Biochemist: The target is a putative uroporphyrin-III c-methyltransferase from Pseudomonadota: MAVSANRIVLQRIYDVHPPYKTNTFMVDRLWPRGISKTRLDGVVWLKEVAPENELRQWFHQCLNWPEFVVRYQTQLNSSNAWQPLLEVLKQHPITLLYGSRDTEQNHAMVLRDFLLSKLD

The starting nanobody, numbered sequentially along its chain, is: QVQLQESGGGLVQAGGSLRLSCAASGNISDILFIGWYRQAPGKEREFVAGILPTLITYADSVKGRFTISRDNAKNTVYLQMNSLKPEDTAVYYCAAVLQSSAQIYWGQGTQVTVSS

Predicted complex (target, then binder):
């Protein structure tokens, strides 16, 4: 159980520096403010797995986390953008980088839980 | 939008080799992931091999026998299949995920049959 719990590592972009493991993905829709291109060398940017602009803007207005989780899960269920992440995850641990200051309630946590639910 | 066209399938004896090709056209500069899936009769479609910008990954069942590669000048992805086994018999599909789209694009498929 500890091994499967550690298959997806979440790290805040602003707290990490290269070099990155080869299975490291940036999962924000927008490029993180103040971060140079070379700061993320070796990281694969998967912007389409991130919350859509409308959902992100809505959440900024209300900060309703439980409803955000439901809406983001709905987006993920209607999309295949996460499929490459799942295929890598079946073979190797992965790292997801996110920009949010909130390390306890961010979209990367929802994405992690979604991907883990797809493993059988 | 991208179009994918597979070729190179056929009949081969166990232990033999085949090379599949997937020619990509359309918004090819937007491809984030490209790779191969396969579907045997009566089974679900399964991942075989794929290319992301920084890594290549393989299913355990083909690791060491199959090699995926990309020729950017020809916009073509190859699957070199060596040491083929009857259990590799399937329709092989090329698949792509674009940077700007949430959808997977599929080719038409190419039949690979490995006789014992």
């Amino acid at each position: 159980m500890a091994v499967s719990a550690n298959r997806i590592v979440l790290q805040r972009i602003y707290d990490v520096h290269p070099p990155y493991k080869t299975n490291t993905f940036m999962v924000d829709r927008l490029w993180p403010r103040g971060i140079s291109k070379t700061r993320l060398d070796g990281v694969v940017w998967l912007k389409e797995v991130a919350p859509e602009n409308e959902l992100r803007q809505w959440f900024h207005q209300c900060l309703n986390w439980p409803e955000f989780v439901v809406r983001y899960q709905t987006q993920l269920n209607s999309s295949n953008a996460w499929q490459p992440l799942l295929e890598v995850l079946k073979q190797h641990p992965i790292t997801l980088l996110y920009g949010s200051r909130d390390t306890e309630q961010n979209h990367a946590m929802v994405l992690r839980d979604f991907l883990l639910s797809k493993l059988d | 939008q991208v179009q994918l066209q597979e070729s190179g399938g056929g009949l081969v004896q166990a232990g033999g080799s085949l090379r599949l090709s997937c020619a990509a056209s359309g918004n090819i500069s937007d491809i984030l992931f490209i790779g191969w899936y396969r579907q045997a009769p009566g089974k679900e479609r399964e991942f075989v091999a794929g290319i992301l910008p920084t890594l290549i990954t393989y299913a355990d069942s083909v690791k060491g026998r199959f090699t995926i590669s990309r020729d950017n000048a020809k916009n073509t992805v190859y699957l070199q299949m060596n040491s083929l086994k009857p259990e590799d018999t399937a329709v092989y599909y090329c698949a792509a995920v674009l940077q700007s789209s949430a959808q997977i694009y599929w080719g038409q498929g190419t039949q690979v049959t490995v006789s014992s």

Structural biologist: All structures and outcomes here are computed predictions, judged at the binding interface, rather than measurements.

Biochemist: What happens with the binder replacements I28V, V97N and A102G together?

Structural biologist: I28 has no steady contact, V97 rests on target P84, and A102 touches target S79 and forms backbone hydrogen bonds with N80 and A81. The modelled interaction gets weaker. No reliable pose emerges, and blame cannot be divided among the three.

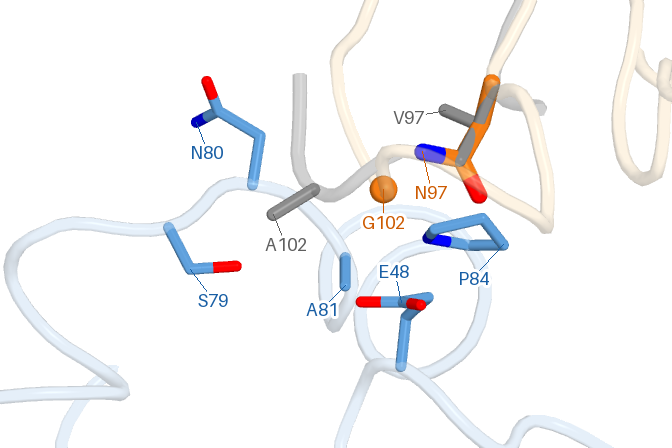
A102G and V97N (old side chains gray, new orange) are overlaid on the earlier pose near target S79, N80, A81 and P84 (blue). Throughout, dashed lines are the polar contacts of just the one model drawn; the text counts only contacts that most of the models share.

Biochemist: And I28V alone?

Structural biologist: This shortens a CDR1 side chain with no steady partner. The modelled interaction gets stronger, and this becomes the baseline. Valine makes no steady contact either, but binder L55 moves from target N23 to V88, so the benefit may be indirect.

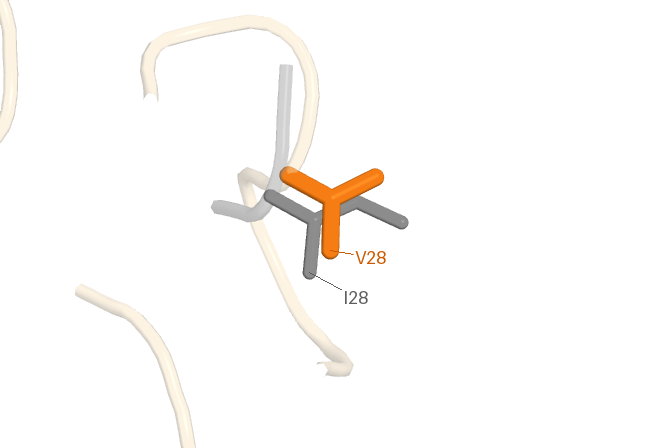
I28V is shown with no target residue close enough to draw.

Biochemist: What about I104R in CDR3?

Structural biologist: I104 lies against target N80 and Q83. With arginine, the modelled interaction is much weaker. The binder cannot be placed confidently; perhaps this setting cannot accommodate a long, charged side chain.

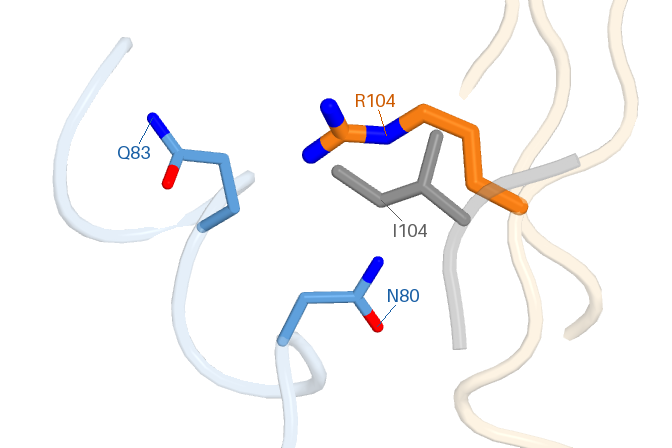
I104R is shown beside target N80 and Q83.

Biochemist: How does F33W fare?

Structural biologist: F33, in CDR1, sits on target P84. The modelled interaction gets much stronger, so tryptophan joins V28 in the baseline. It keeps the P84 contact, while binder P53 leaves target V44. Aromatic rings stack well on proline, and the broader indole probably covers it better.

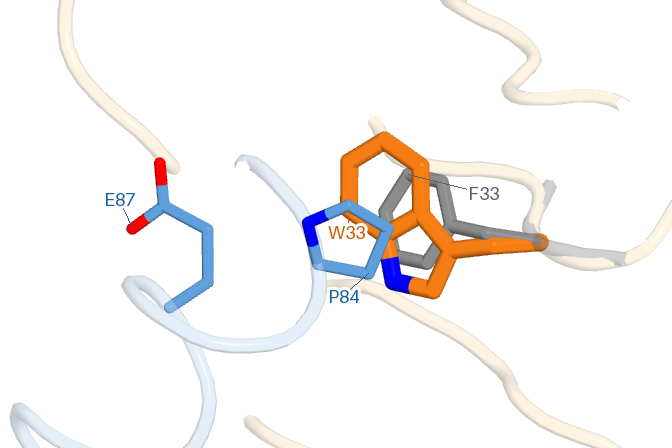
F33W is shown beside target P84 and E87.

Biochemist: What does A102G do by itself?

Structural biologist: It removes the methyl from the residue that meets target S79, N80 and A81. The modelled interaction weakens sharply, leaving no dependable pose. Glycine can still make backbone hydrogen bonds, but its flexibility may unsettle the loop presenting them.

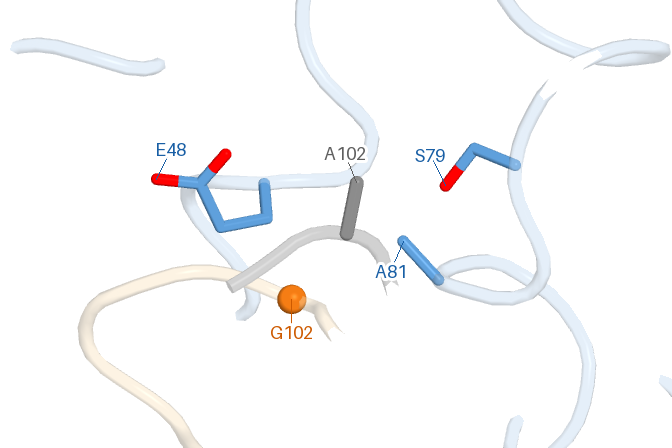
A102G is shown near target E48, S79 and A81.

Biochemist: And next door, S101T?

Structural biologist: S101 only grazes target E48 and A81, yet the modelled interaction gets much weaker. Threonine finds no steady partner. Despite new contacts elsewhere, binder T54 loses target G42 and V44, and binder V97 loses P84. A branched side chain may distort CDR3.

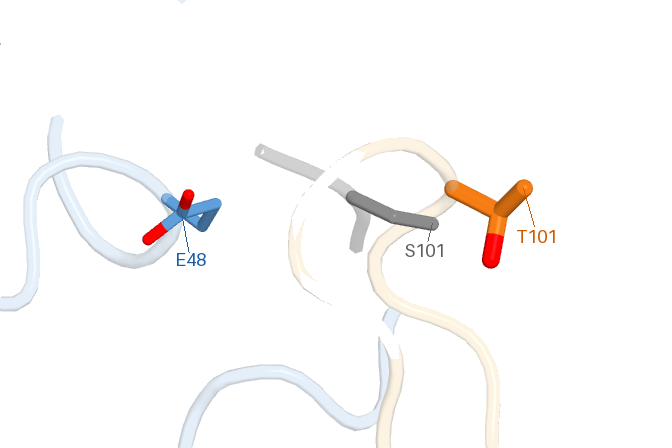
S101T is shown near target E48.

Biochemist: How about V97N alone?

Structural biologist: Valine offers target P84 a nonpolar surface. The replacement leaves the modelled interaction far weaker. Asparagine still touches P84, but binder Y37 loses its hydrogen bond to target E87. The amide may be poorly compensated for burial here.

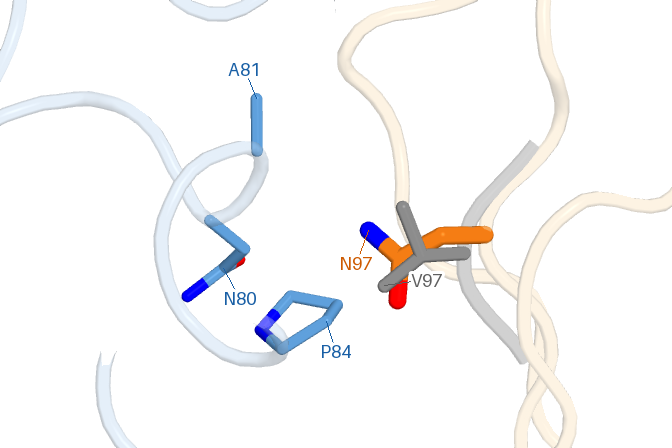
V97N is shown near target N80, A81 and P84.

Biochemist: What follows from P53G in CDR2?

Structural biologist: P53 has no steady contact in this baseline. The modelled interaction becomes much weaker, with no trustworthy pose. Contacts don't explain this, though proline's rigidity may hold the loop in shape.

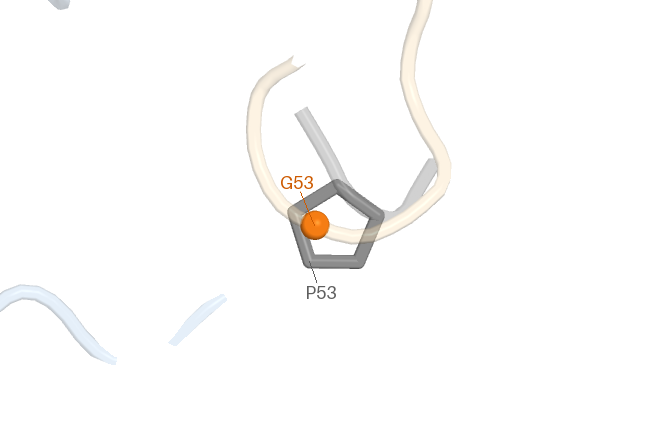
P53G is shown with no target residue close enough to draw.

Biochemist: And T57Q in the same loop?

Structural biologist: T57 leans on target Q91. The result is a much weaker modelled interaction. Glutamine hydrogen-bonds to the backbone of target P84 and touches V88, but the pose shifts: binder L52 trades target F25 for P84, and binder T54 leaves G42 and V44. The longer side chain seems to gain its bond at the expense of the overall fit.

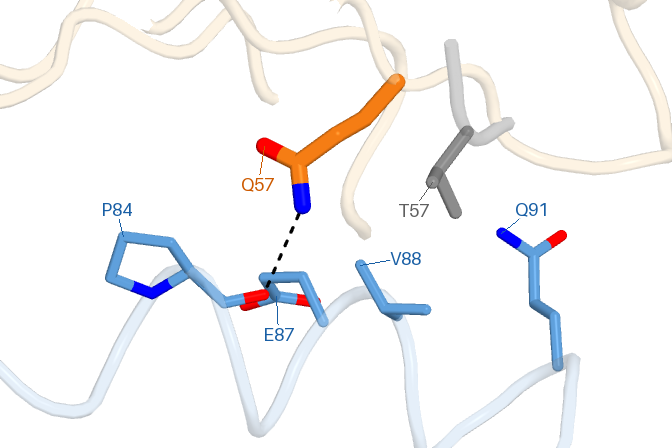
T57Q is shown with target P84, E87, V88 and Q91.

Biochemist: Suppose W33F, L55T and V97N come together?

Structural biologist: W33 and V97 share target P84, while L55 touches target T22 and V88. The modelled interaction gets far weaker. F33 and N97 retain P84, and N97 bonds to the backbone of target N80, but T55 only brushes T22 and N23. Binder Y37 again loses its E87 bond. The smaller ring probably contributes, given the earlier F33W result.

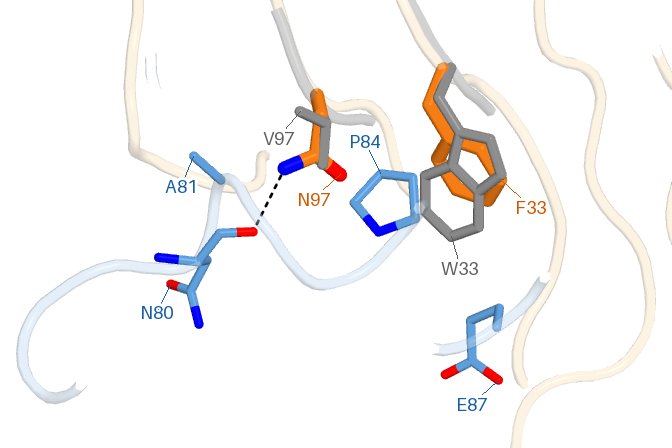
V97N and W33F are shown near target N80, A81, P84 and E87.

Biochemist: What about W33V, Y58L and S100N?

Structural biologist: W33 covers target P84, Y58 skims Q91, and S100 skims K47 and E48. Together the replacements greatly weaken the modelled interaction, and the pose is uncertain. Losing the aromatic ring at 33 is a plausible cause, but it isn't isolated.

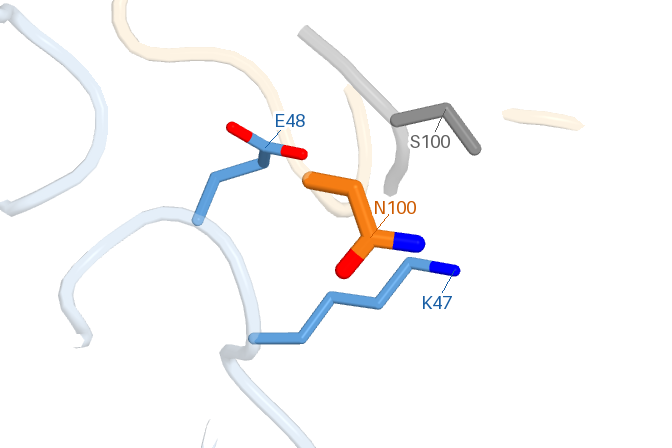
S100N is overlaid on the earlier pose near target K47 and E48.

Biochemist: How does L52P turn out?

Structural biologist: L52 nestles against F25 on a target strand. The modelled interaction is far weaker, with no convincing placement. Proline probably sacrifices hydrophobic reach while constraining the CDR2 backbone.

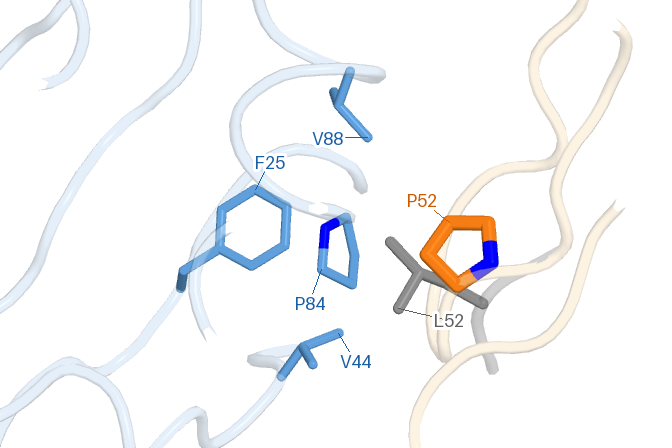
L52P is overlaid on the earlier pose near target F25, V44, P84 and V88.

Biochemist: And L55E with V97N and I104R?

Structural biologist: L55 touches target T22 and V88, V97 touches P84, and I104 touches N80 and Q83. The modelled interaction gets stronger, and all three enter the baseline.

E55 lies against target T22 and N23, hydrogen-bonding to the N23 backbone. N97 keeps P84 and bonds to the N80 backbone. R104 hydrogen-bonds to N80 through its own backbone, bonds to Q83, and forms a salt bridge with E87. Binder W33 also gains V88, though contacts with target V44 and Q91 are lost elsewhere. V97N and I104R each hurt alone in earlier baselines, so they seem to depend on their surroundings, and no single replacement earns the credit.

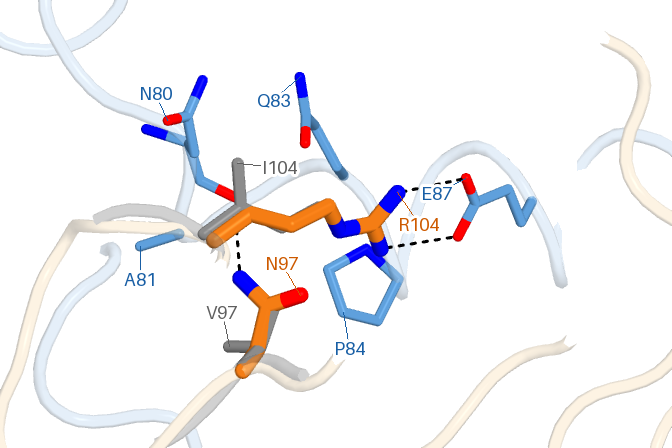
I104R and V97N are shown with target N80, A81, Q83, P84 and E87.

Biochemist: From there, what do T57G, S101T and R104Y do?

Structural biologist: T57 contacts target V88 and Q91, S101 grazes E48, and R104 engages N80, Q83 and E87. The modelled interaction weakens greatly, and no pose is reliable. Tyrosine cannot form the salt bridge, glycine has no side chain to pack, and S101T already hurt alone, so all are suspects.

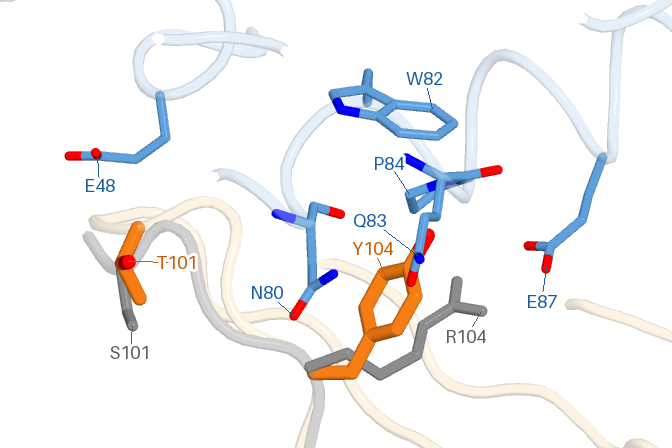
R104Y and S101T are overlaid on the earlier pose near target E48, N80, Q83 and E87.

Biochemist: And S101V?

Structural biologist: The serine has only that glancing contact with target E48. Valine makes the modelled interaction much weaker. It has no steady partner, while binder W33 loses target V88 and binder E55 loses T22. Threonine and valine both branch near the backbone, suggesting this loop position dislikes that shape.

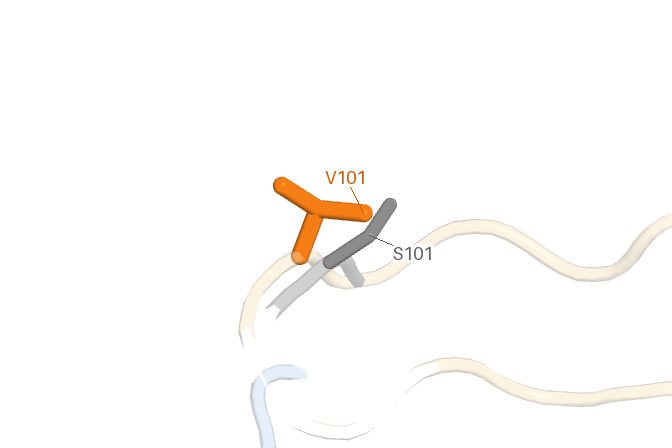
S101V is shown with the old binder overlaid on the new pose and no target residue close enough to draw.

Biochemist: What about T54A, Y58V and S100D?

Structural biologist: All three touch the target lightly: T54 at G42 and V44, Y58 at Q91, and S100 at K47 and E48. The modelled interaction gets weaker. A54 has no steady contact, and V58 still skims Q91. D100 forms a salt bridge with K47 but sits near the negative E48, so repulsion may offset the attraction.

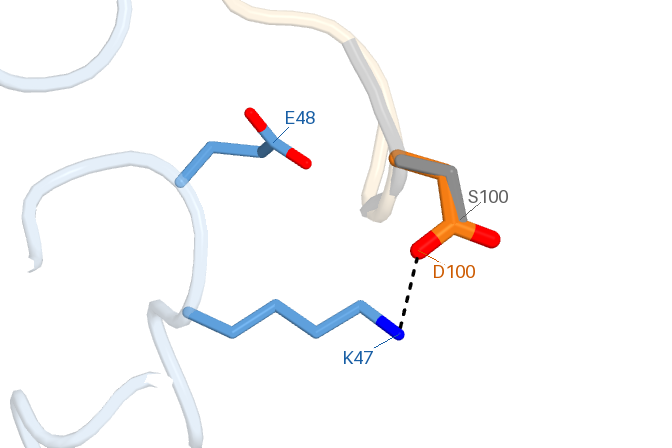
S100D is shown beside target K47 and E48.

Biochemist: How do W33M, E55L and R104T fare?

Structural biologist: W33 spans target P84, E87 and V88, E55 meets T22 and N23, and R104 holds N80, Q83 and E87. A far weaker modelled interaction results. M33 keeps only P84, L55 turns to V88, and T104 keeps only N80. New contacts from binder P53 and T54 apparently cannot repay the lost ring and polar bonds.

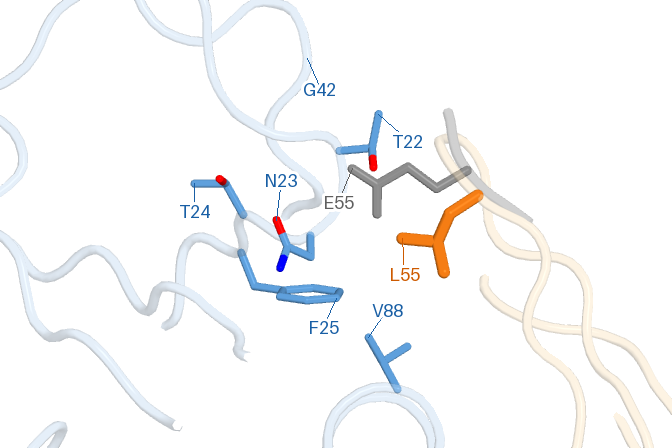
E55L is shown near target T22, N23, F25 and V88.

Biochemist: And L52Q?

Structural biologist: L52 now rests on target F25 and V44. The modelled interaction gets much weaker, with no credible pose. Like proline, glutamine probably cannot match leucine's fit against this hydrophobic patch.

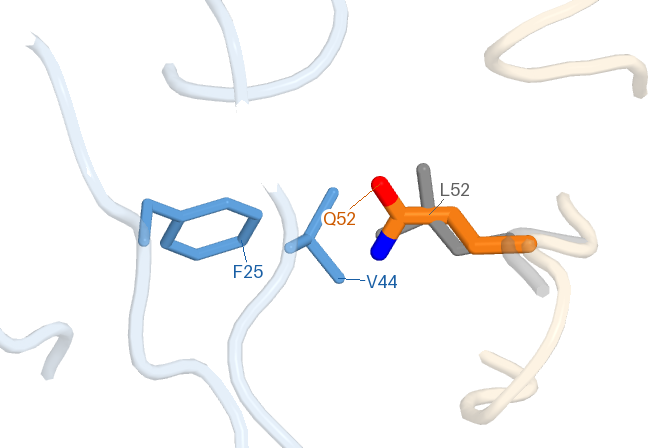
L52Q is overlaid on the earlier pose near target F25 and V44.

Biochemist: Which design comes out best overall?

Structural biologist: The one carrying I28V, F33W, L55E, V97N and I104R. Its modelled interaction is much stronger than the starting design's, and its predicted interface is confident: QVQLQESGGGLVQAGGSLRLSCAASGNVSDILWIGWYRQAPGKEREFVAGILPTEITYADSVKGRFTISRDNAKNTVYLQMNSLKPEDTAVYYCAANLQSSAQRYWGQGTQVTVSS

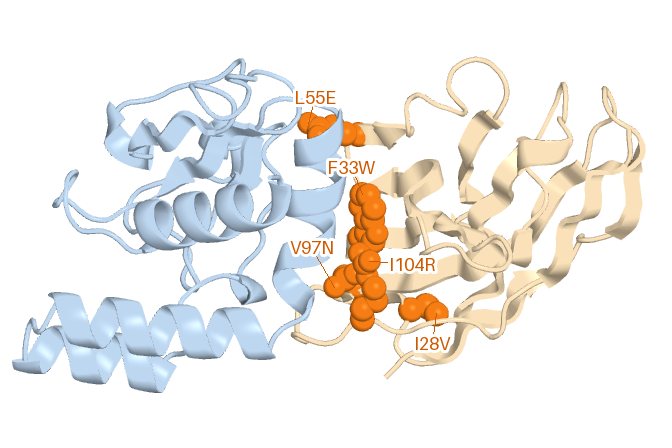
The final complex shows the target in pale blue, the binder in pale orange, and changed side chains as orange spheres.

Biochemist: So what does this target want from a binder?

Structural biologist: The predictions favor a broad aromatic at binder 33, covering P84, E87 and V88 on the target helix, with binder Y37 and F47 also meeting E87. They favor leucine at 52 against target F25 and V44, compact threonine at 57 against V88 and Q91, and alanine at 102 for backbone pairing with N80 and A81. Binder E55, N97 and R104 are favored as a set, supplying polar bonds to target N23, N80, Q83 and E87.

They argue against glycine at binder 53 or 102, branching at 101, proline or glutamine at 52, and introducing N97 or R104 alone. An added hydrogen bond or salt bridge is no guarantee of stronger predicted binding, especially if it comes with a shifted pose or a like charge nearby.